# Side-chain requirements of a minibinder against Csm2

The binder covers a helical surface of the CRISPR system Cms protein Csm2 from Mogibacterium, where a methionine, an alanine and two tyrosines form a largely hydrophobic patch bordered by charged residues. All structures and binding effects described here are inferred by computation, not observed in experiments.

Target sequence: MARLNNLNFADEANKVIKSMIRLDKKGNPSIKLTTSKIRNMLTLTNNLYNSLIKIKGDTLPEEIISNIQYLKMKFAYEAGREKTVREFIEKAKLMNSIEEVGNNKAQALIFCKYMEALVAYHRFHGGKDK

Starting binder, 82 residues: SNDEEDAGLSPEERRERRRERREQALEDMQSAPEGIVGLRRALRQARRDGASRREIRLIEQLIQNVYQDRVNWRAEYEELSQ

Two binder helices form the starting interface. On the first, Leu39 rests against target Met73 and Tyr77, and Ala42 against Met73. Binder Asp28, Ser31 and Glu34 gather around target Arg81, while binder Glu27 pairs with target Lys37. On the second helix, Leu58, Ile59, Leu62 and Val66 together cover target Gln69, Tyr70, Met73 and Tyr77. Every mutation is in the binder, and each candidate is built from, and compared with, the best design so far.

## 1. Glu34→Phe

Glu34, on the first helix, lies against target Arg81. Phenylalanine is predicted to be strongly deleterious, and no reliable binding arrangement emerges. A rigid aromatic ring may suit this polar edge less well than a flexible, charged side chain.

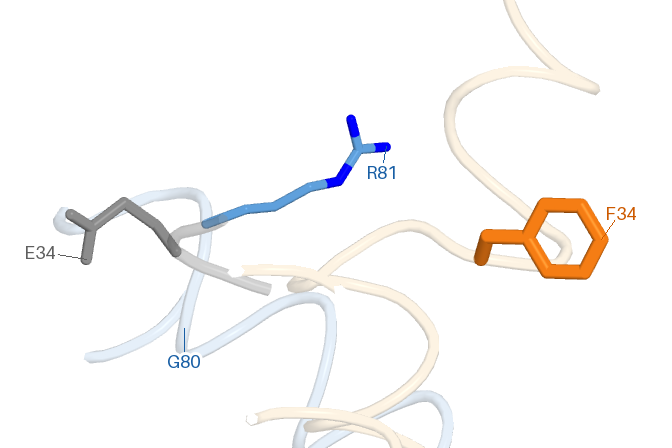
Glu34→Phe overlaid on the earlier pose, with the old side chain in gray, the new in orange, and target Gly80 and Arg81 in blue. The close-ups each come from a single predicted structure, whose polar contacts are dashed; the text follows the consensus of the predictions, so the two can differ.

## 2. Arg40→Leu

Arg40, also on the first helix, has no lasting contact with the target. The mutation is predicted to be neutral and is not retained. Leucine likewise finds no partner, which probably explains the indifference, although binder Ala42 loses contact with target Met73.

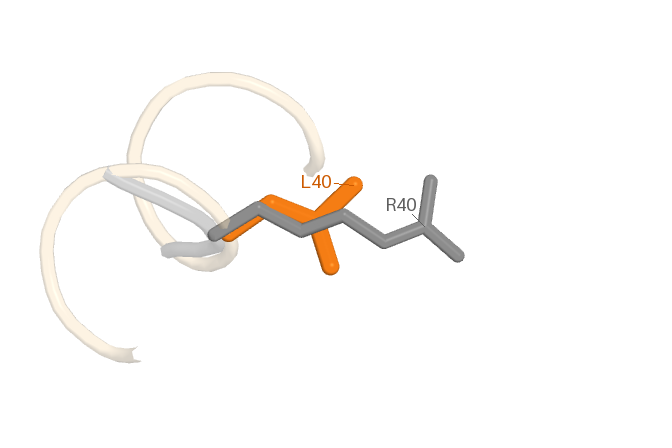
Arg40→Leu, with no target residue near enough to draw.

## 3. Val66→Tyr

Binder Val66, on the second helix, sits against target Tyr77. The candidate underperforms severely in silico and cannot be placed with confidence. A space suited to compact valine may be too small for a phenolic ring.

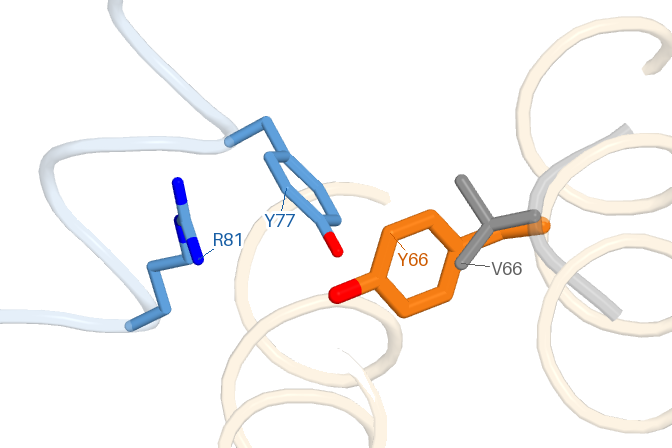
Val66→Tyr overlaid on the earlier pose, beside target Tyr77 and Arg81.

## 4. Asp28→Glu + Gly38→Trp

On the first helix, Asp28 forms a salt bridge with target Arg81, and Gly38 grazes target Ala76 and Gly80. The pair is predicted to be highly damaging, leaving the complex uncertain. Crowding by tryptophan is plausible, but its effect cannot be separated from that of lengthening the acid.

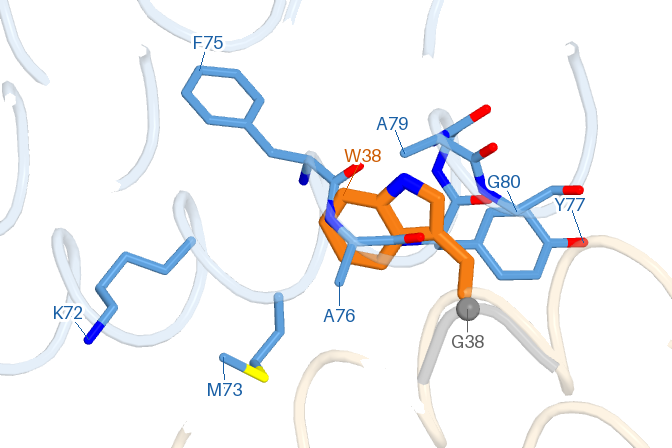
Gly38→Trp overlaid on the earlier pose, among target residues including Met73, Ala76, Tyr77 and Gly80.

## 5. Asp28→Trp

Here Asp28, the acidic partner of target Arg81, is changed alone. The predicted effect is strongly deleterious, with no dependable model of the complex. Tryptophan cannot form the salt bridge and adds considerable bulk, and either could contribute.

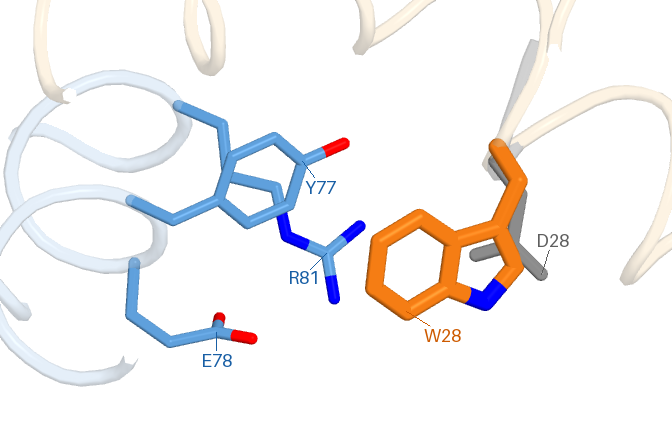
Asp28→Trp overlaid on the earlier pose, near target Tyr77, Glu78 and Arg81.

## 6. Ala32→Ser + Asn65→Ser

Ala32, on the first helix, lightly brushes target Tyr77, while Asn65, on the second, has no consistent partner. This candidate falls far behind in silico, and its position on the target is unresolved. The contacts do not explain so large a loss, and neither mutation can be singled out.

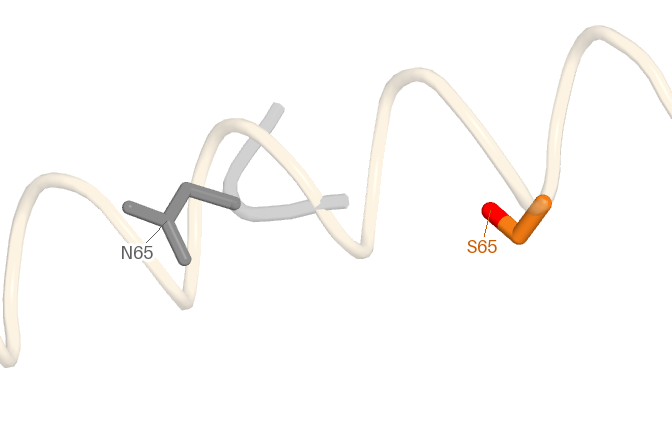
Asn65→Ser overlaid on the earlier pose, with no target residue in drawing range.

## 7. Gly38→Leu

Gly38 makes only marginal contact with target Ala76 and Gly80. Leucine is predicted to be very damaging and yields no trustworthy placement. Glycine's lack of a side chain probably lets the binder and target helices approach closely.

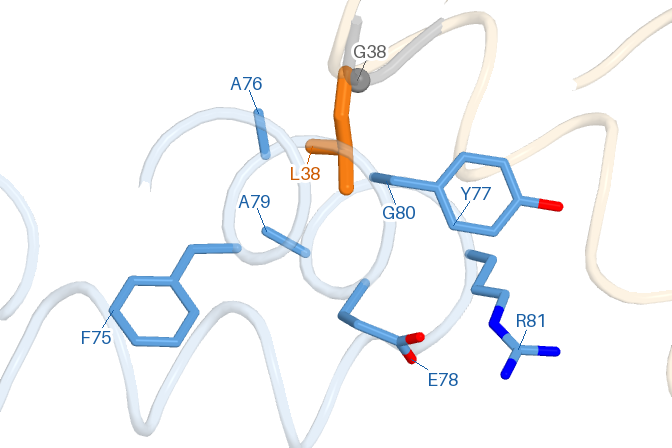
Gly38→Leu overlaid on the earlier pose, against target residues Phe75 to Arg81.

## 8. Ala32→Glu + Leu39→Val

Ala32 skims target Tyr77, and Leu39 lies against both that ring and target Met73. The double mutant underperforms by a wide margin in silico, without a credible bound arrangement. A charge beside the ring, a shorter hydrophobic side chain, or both could be responsible.

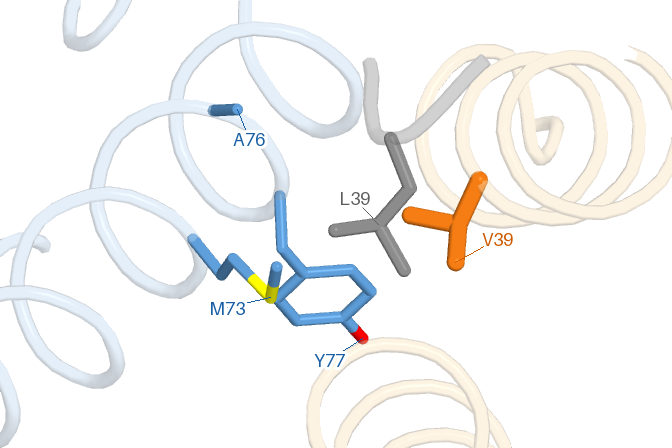
Leu39→Val with target Met73, Ala76 and Tyr77.

## 9. Ile59→Leu + Leu62→Thr

On the second helix, Ile59 contacts target Met73, and Leu62 contacts target Tyr70 and Met73. The combination is predicted to be strongly beneficial and replaces the starting binder as the best design so far.

Both new residues meet target Met73, but Thr62 does not keep the Tyr70 contact, and binder Ala42 loses its contact with Met73. The contacts alone therefore do not explain the gain. The reshaped pair may seat the helix better around the methionine, although neither mutation can be credited individually.

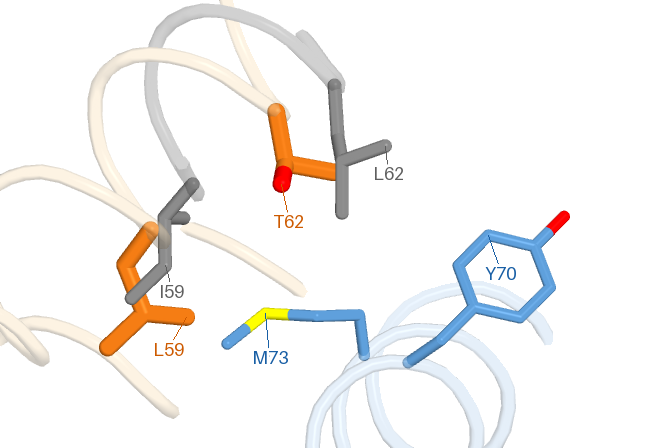
Ile59→Leu + Leu62→Thr with target Tyr70 and Met73.

## 10. Gly38→Asp

With Leu59 and Thr62 carried forward, Gly38 still just reaches target Ala76 and Gly80. Aspartate is predicted to be severely deleterious, and the binding geometry becomes uncertain. It probably crowds a close approach between helices, perhaps with the added cost of burying a charge.

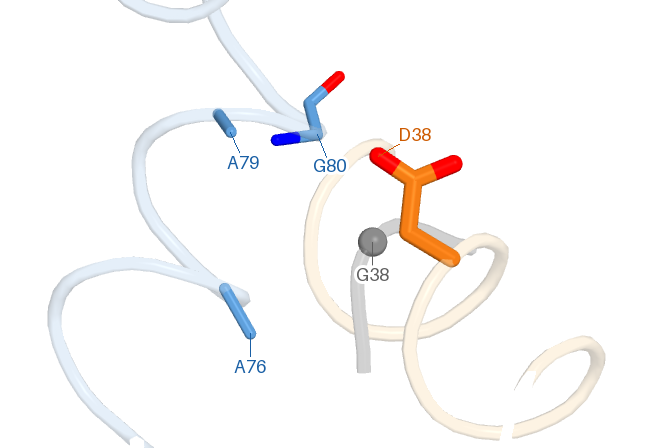
Gly38→Asp overlaid on the earlier pose, near target Ala76, Ala79 and Gly80.

## 11. Asp28→Trp

In the best design so far, Asp28 only grazes target Tyr77 and Arg81. Tryptophan again underperforms greatly in silico, with no reliable placement. Since this background has no steady salt bridge here to lose, bulk or the removal of negative charge near the arginine seems a likelier cause.

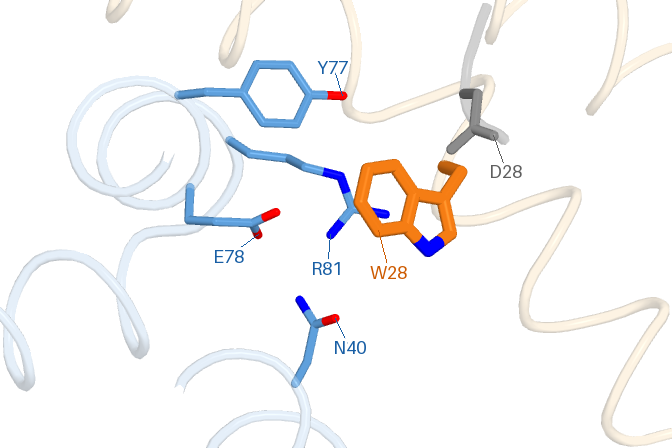
Asp28→Trp with target Asn40, Tyr77, Glu78 and Arg81.

## 12. Ala32→Glu

Ala32, at the edge of target Tyr77, is now mutated alone. Glutamate is predicted to be highly damaging and gives no convincing complex. The slight contact made by alanine may mark a confined space, unsuited to a longer, polar side chain.

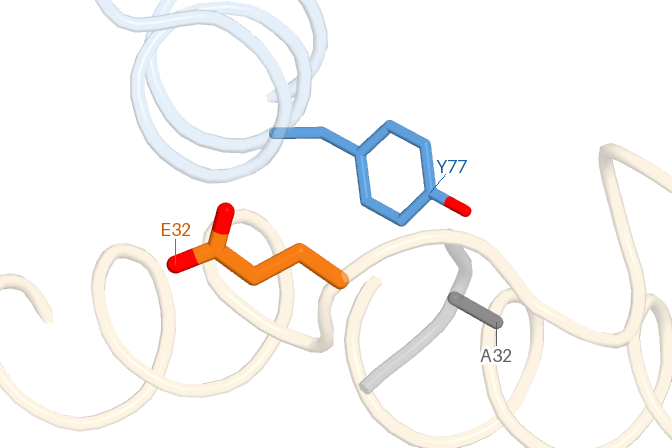
Ala32→Glu overlaid on the earlier pose, beside target Tyr77.

## 13. Leu39→Val

Leu39 spans target Met73 and Tyr77. Valine is predicted to be deleterious, so leucine stays. Val39 touches target Ala76 and Tyr77 but loses Met73, suggesting that leucine's reach matters. A new hydrogen bond from binder Arg54 to target Ser66 apparently does not compensate.

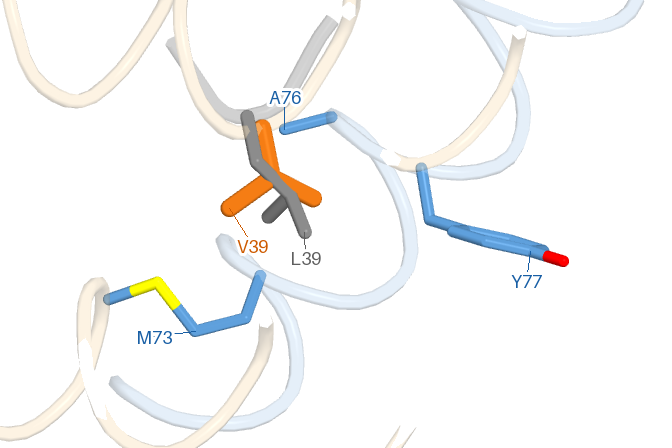
Leu39→Val beside target Met73, Ala76 and Tyr77.

## 14. Glu34→Lys

Glu34 now makes only glancing contact with target Gly80 and Arg81. The charge reversal outperforms the best design so far in silico and is carried forward.

Lys34 keeps the same faint contacts, and binder Glu55 comes near the similarly charged target Glu99, neither of which explains the improvement. Longer-range electrostatics or an effect within the binder may be involved.

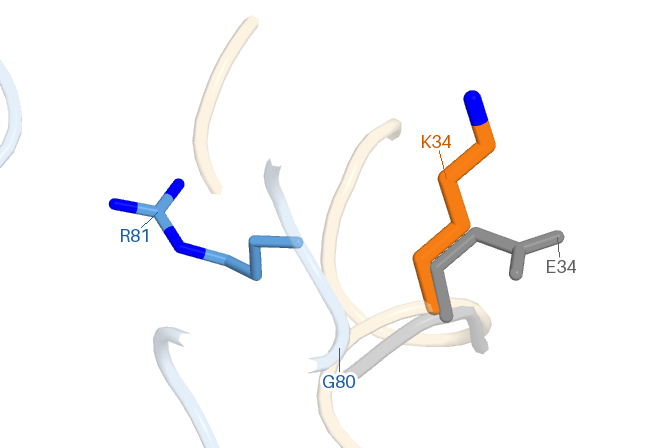
Glu34→Lys with target Gly80 and Arg81.

## 15. Ala32→Arg

In the design carrying Lys34, Ala32 still brushes target Tyr77. Arginine is predicted to be strongly deleterious, leaving the binder without a well-defined position. Because both charges fare badly here, size or polarity probably matters more than sign.

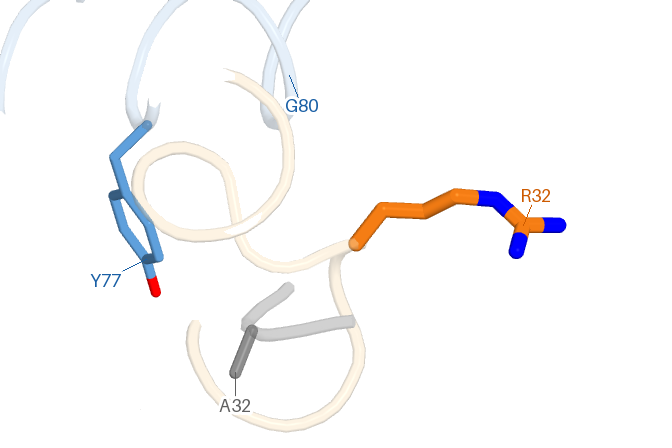
Ala32→Arg overlaid on the earlier pose, near target Tyr77 and Gly80.

## 16. Ser31→Asn + Ile36→Tyr

On the first helix, Ser31 lies against target Arg81 and hydrogen-bonds to it, while Ile36 skims target Tyr77. Together the mutations are predicted to be very damaging, and the complex cannot be modelled confidently. Asparagine may disturb the hydrogen bond, or tyrosine may crowd the interface, but their effects are not separated.

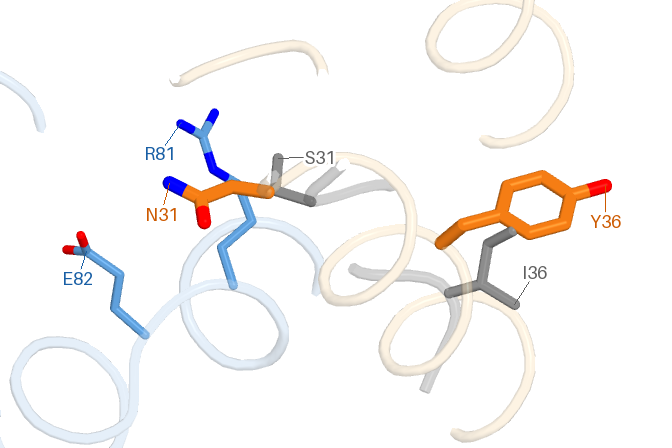
Ser31→Asn + Ile36→Tyr with target Arg81 and Glu82.

## 17. Leu59→Phe

Leu59, introduced in candidate 9, rests on target Met73. Phenylalanine is predicted to be advantageous and is retained. Its partner is still Met73, so the gain may reflect a better fit: aromatic rings offer a broad surface and often interact favorably with methionine sulfur.

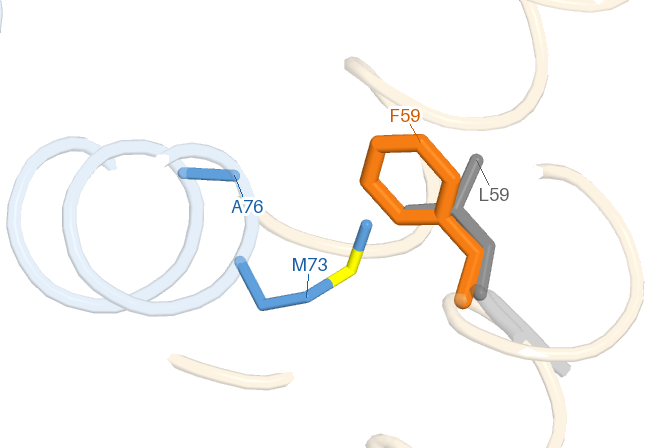
Leu59→Phe with target Met73 and Ala76.

## 18. Gly38→Phe + Leu58→Ala

Gly38 lightly meets target Ala76 and Gly80, while Leu58 covers target Gln69, Tyr70 and Met73. The candidate underperforms heavily in silico and is set aside.

The binder adopts a different pose, with Phe38 against target Ala76, Ala79, Arg86 and Glu90, and Ala58 without a stable contact. The ring may displace the first helix as the second loses an anchor, though neither effect is isolated.

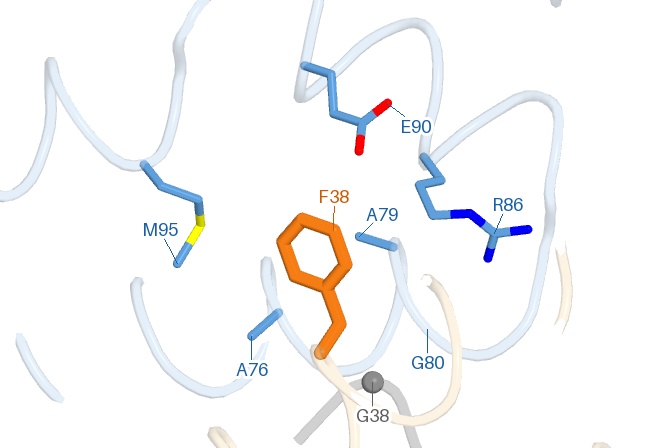
Gly38→Phe among target Ala76, Ala79, Gly80, Arg86, Glu90 and Met95.

## The resulting design and what the target favors

The best design overall is candidate 17: SNDEEDAGLSPEERRERRRERREQALEDMQSAPKGIVGLRRALRQARRDGASRREIRLFEQTIQNVYQDRVNWRAEYEELSQ

It differs from the start by Glu34→Lys + Ile59→Phe + Leu62→Thr, far outperforms it in silico, and has a confidently predicted interface.

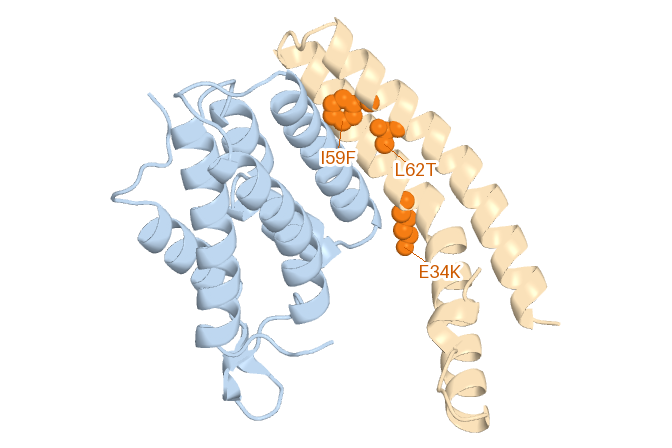
The final complex, with the target in pale blue, the binder in pale orange, and side chains that differ from the start as orange spheres.

The predictions favor a largely hydrophobic center built around target Met73 and Tyr77. Binder Leu39 reaches both and does better than the shorter valine. Binder Leu58 spans target Gln69, Tyr70 and Met73, while Phe59 and Thr62 also meet the methionine. An aromatic ring is preferred to leucine at position 59, whereas the small threonine at 62 is supported only as part of a paired change. Against target Tyr77, compact valine is favored over tyrosine at binder position 66.

At the polar border, the final model has binder Glu27 and Asp28 forming salt bridges with target Arg81, and Ser31 hydrogen-bonding to it. Binder Arg54 pairs with target Glu62, and binder Glu55 with target Lys72. Charge matching is incomplete, since binder Arg41 remains near target Arg86 and Glu55 near target Glu99. Lysine is favored at binder position 34, although its contacts do not show why.

The predictions argue against the aromatic replacements tried at binder positions 28 and 34, and against enlarging Ala32 or Gly38. These two small residues make little contact themselves, but keeping them small appears to let the first helix lie close to the target.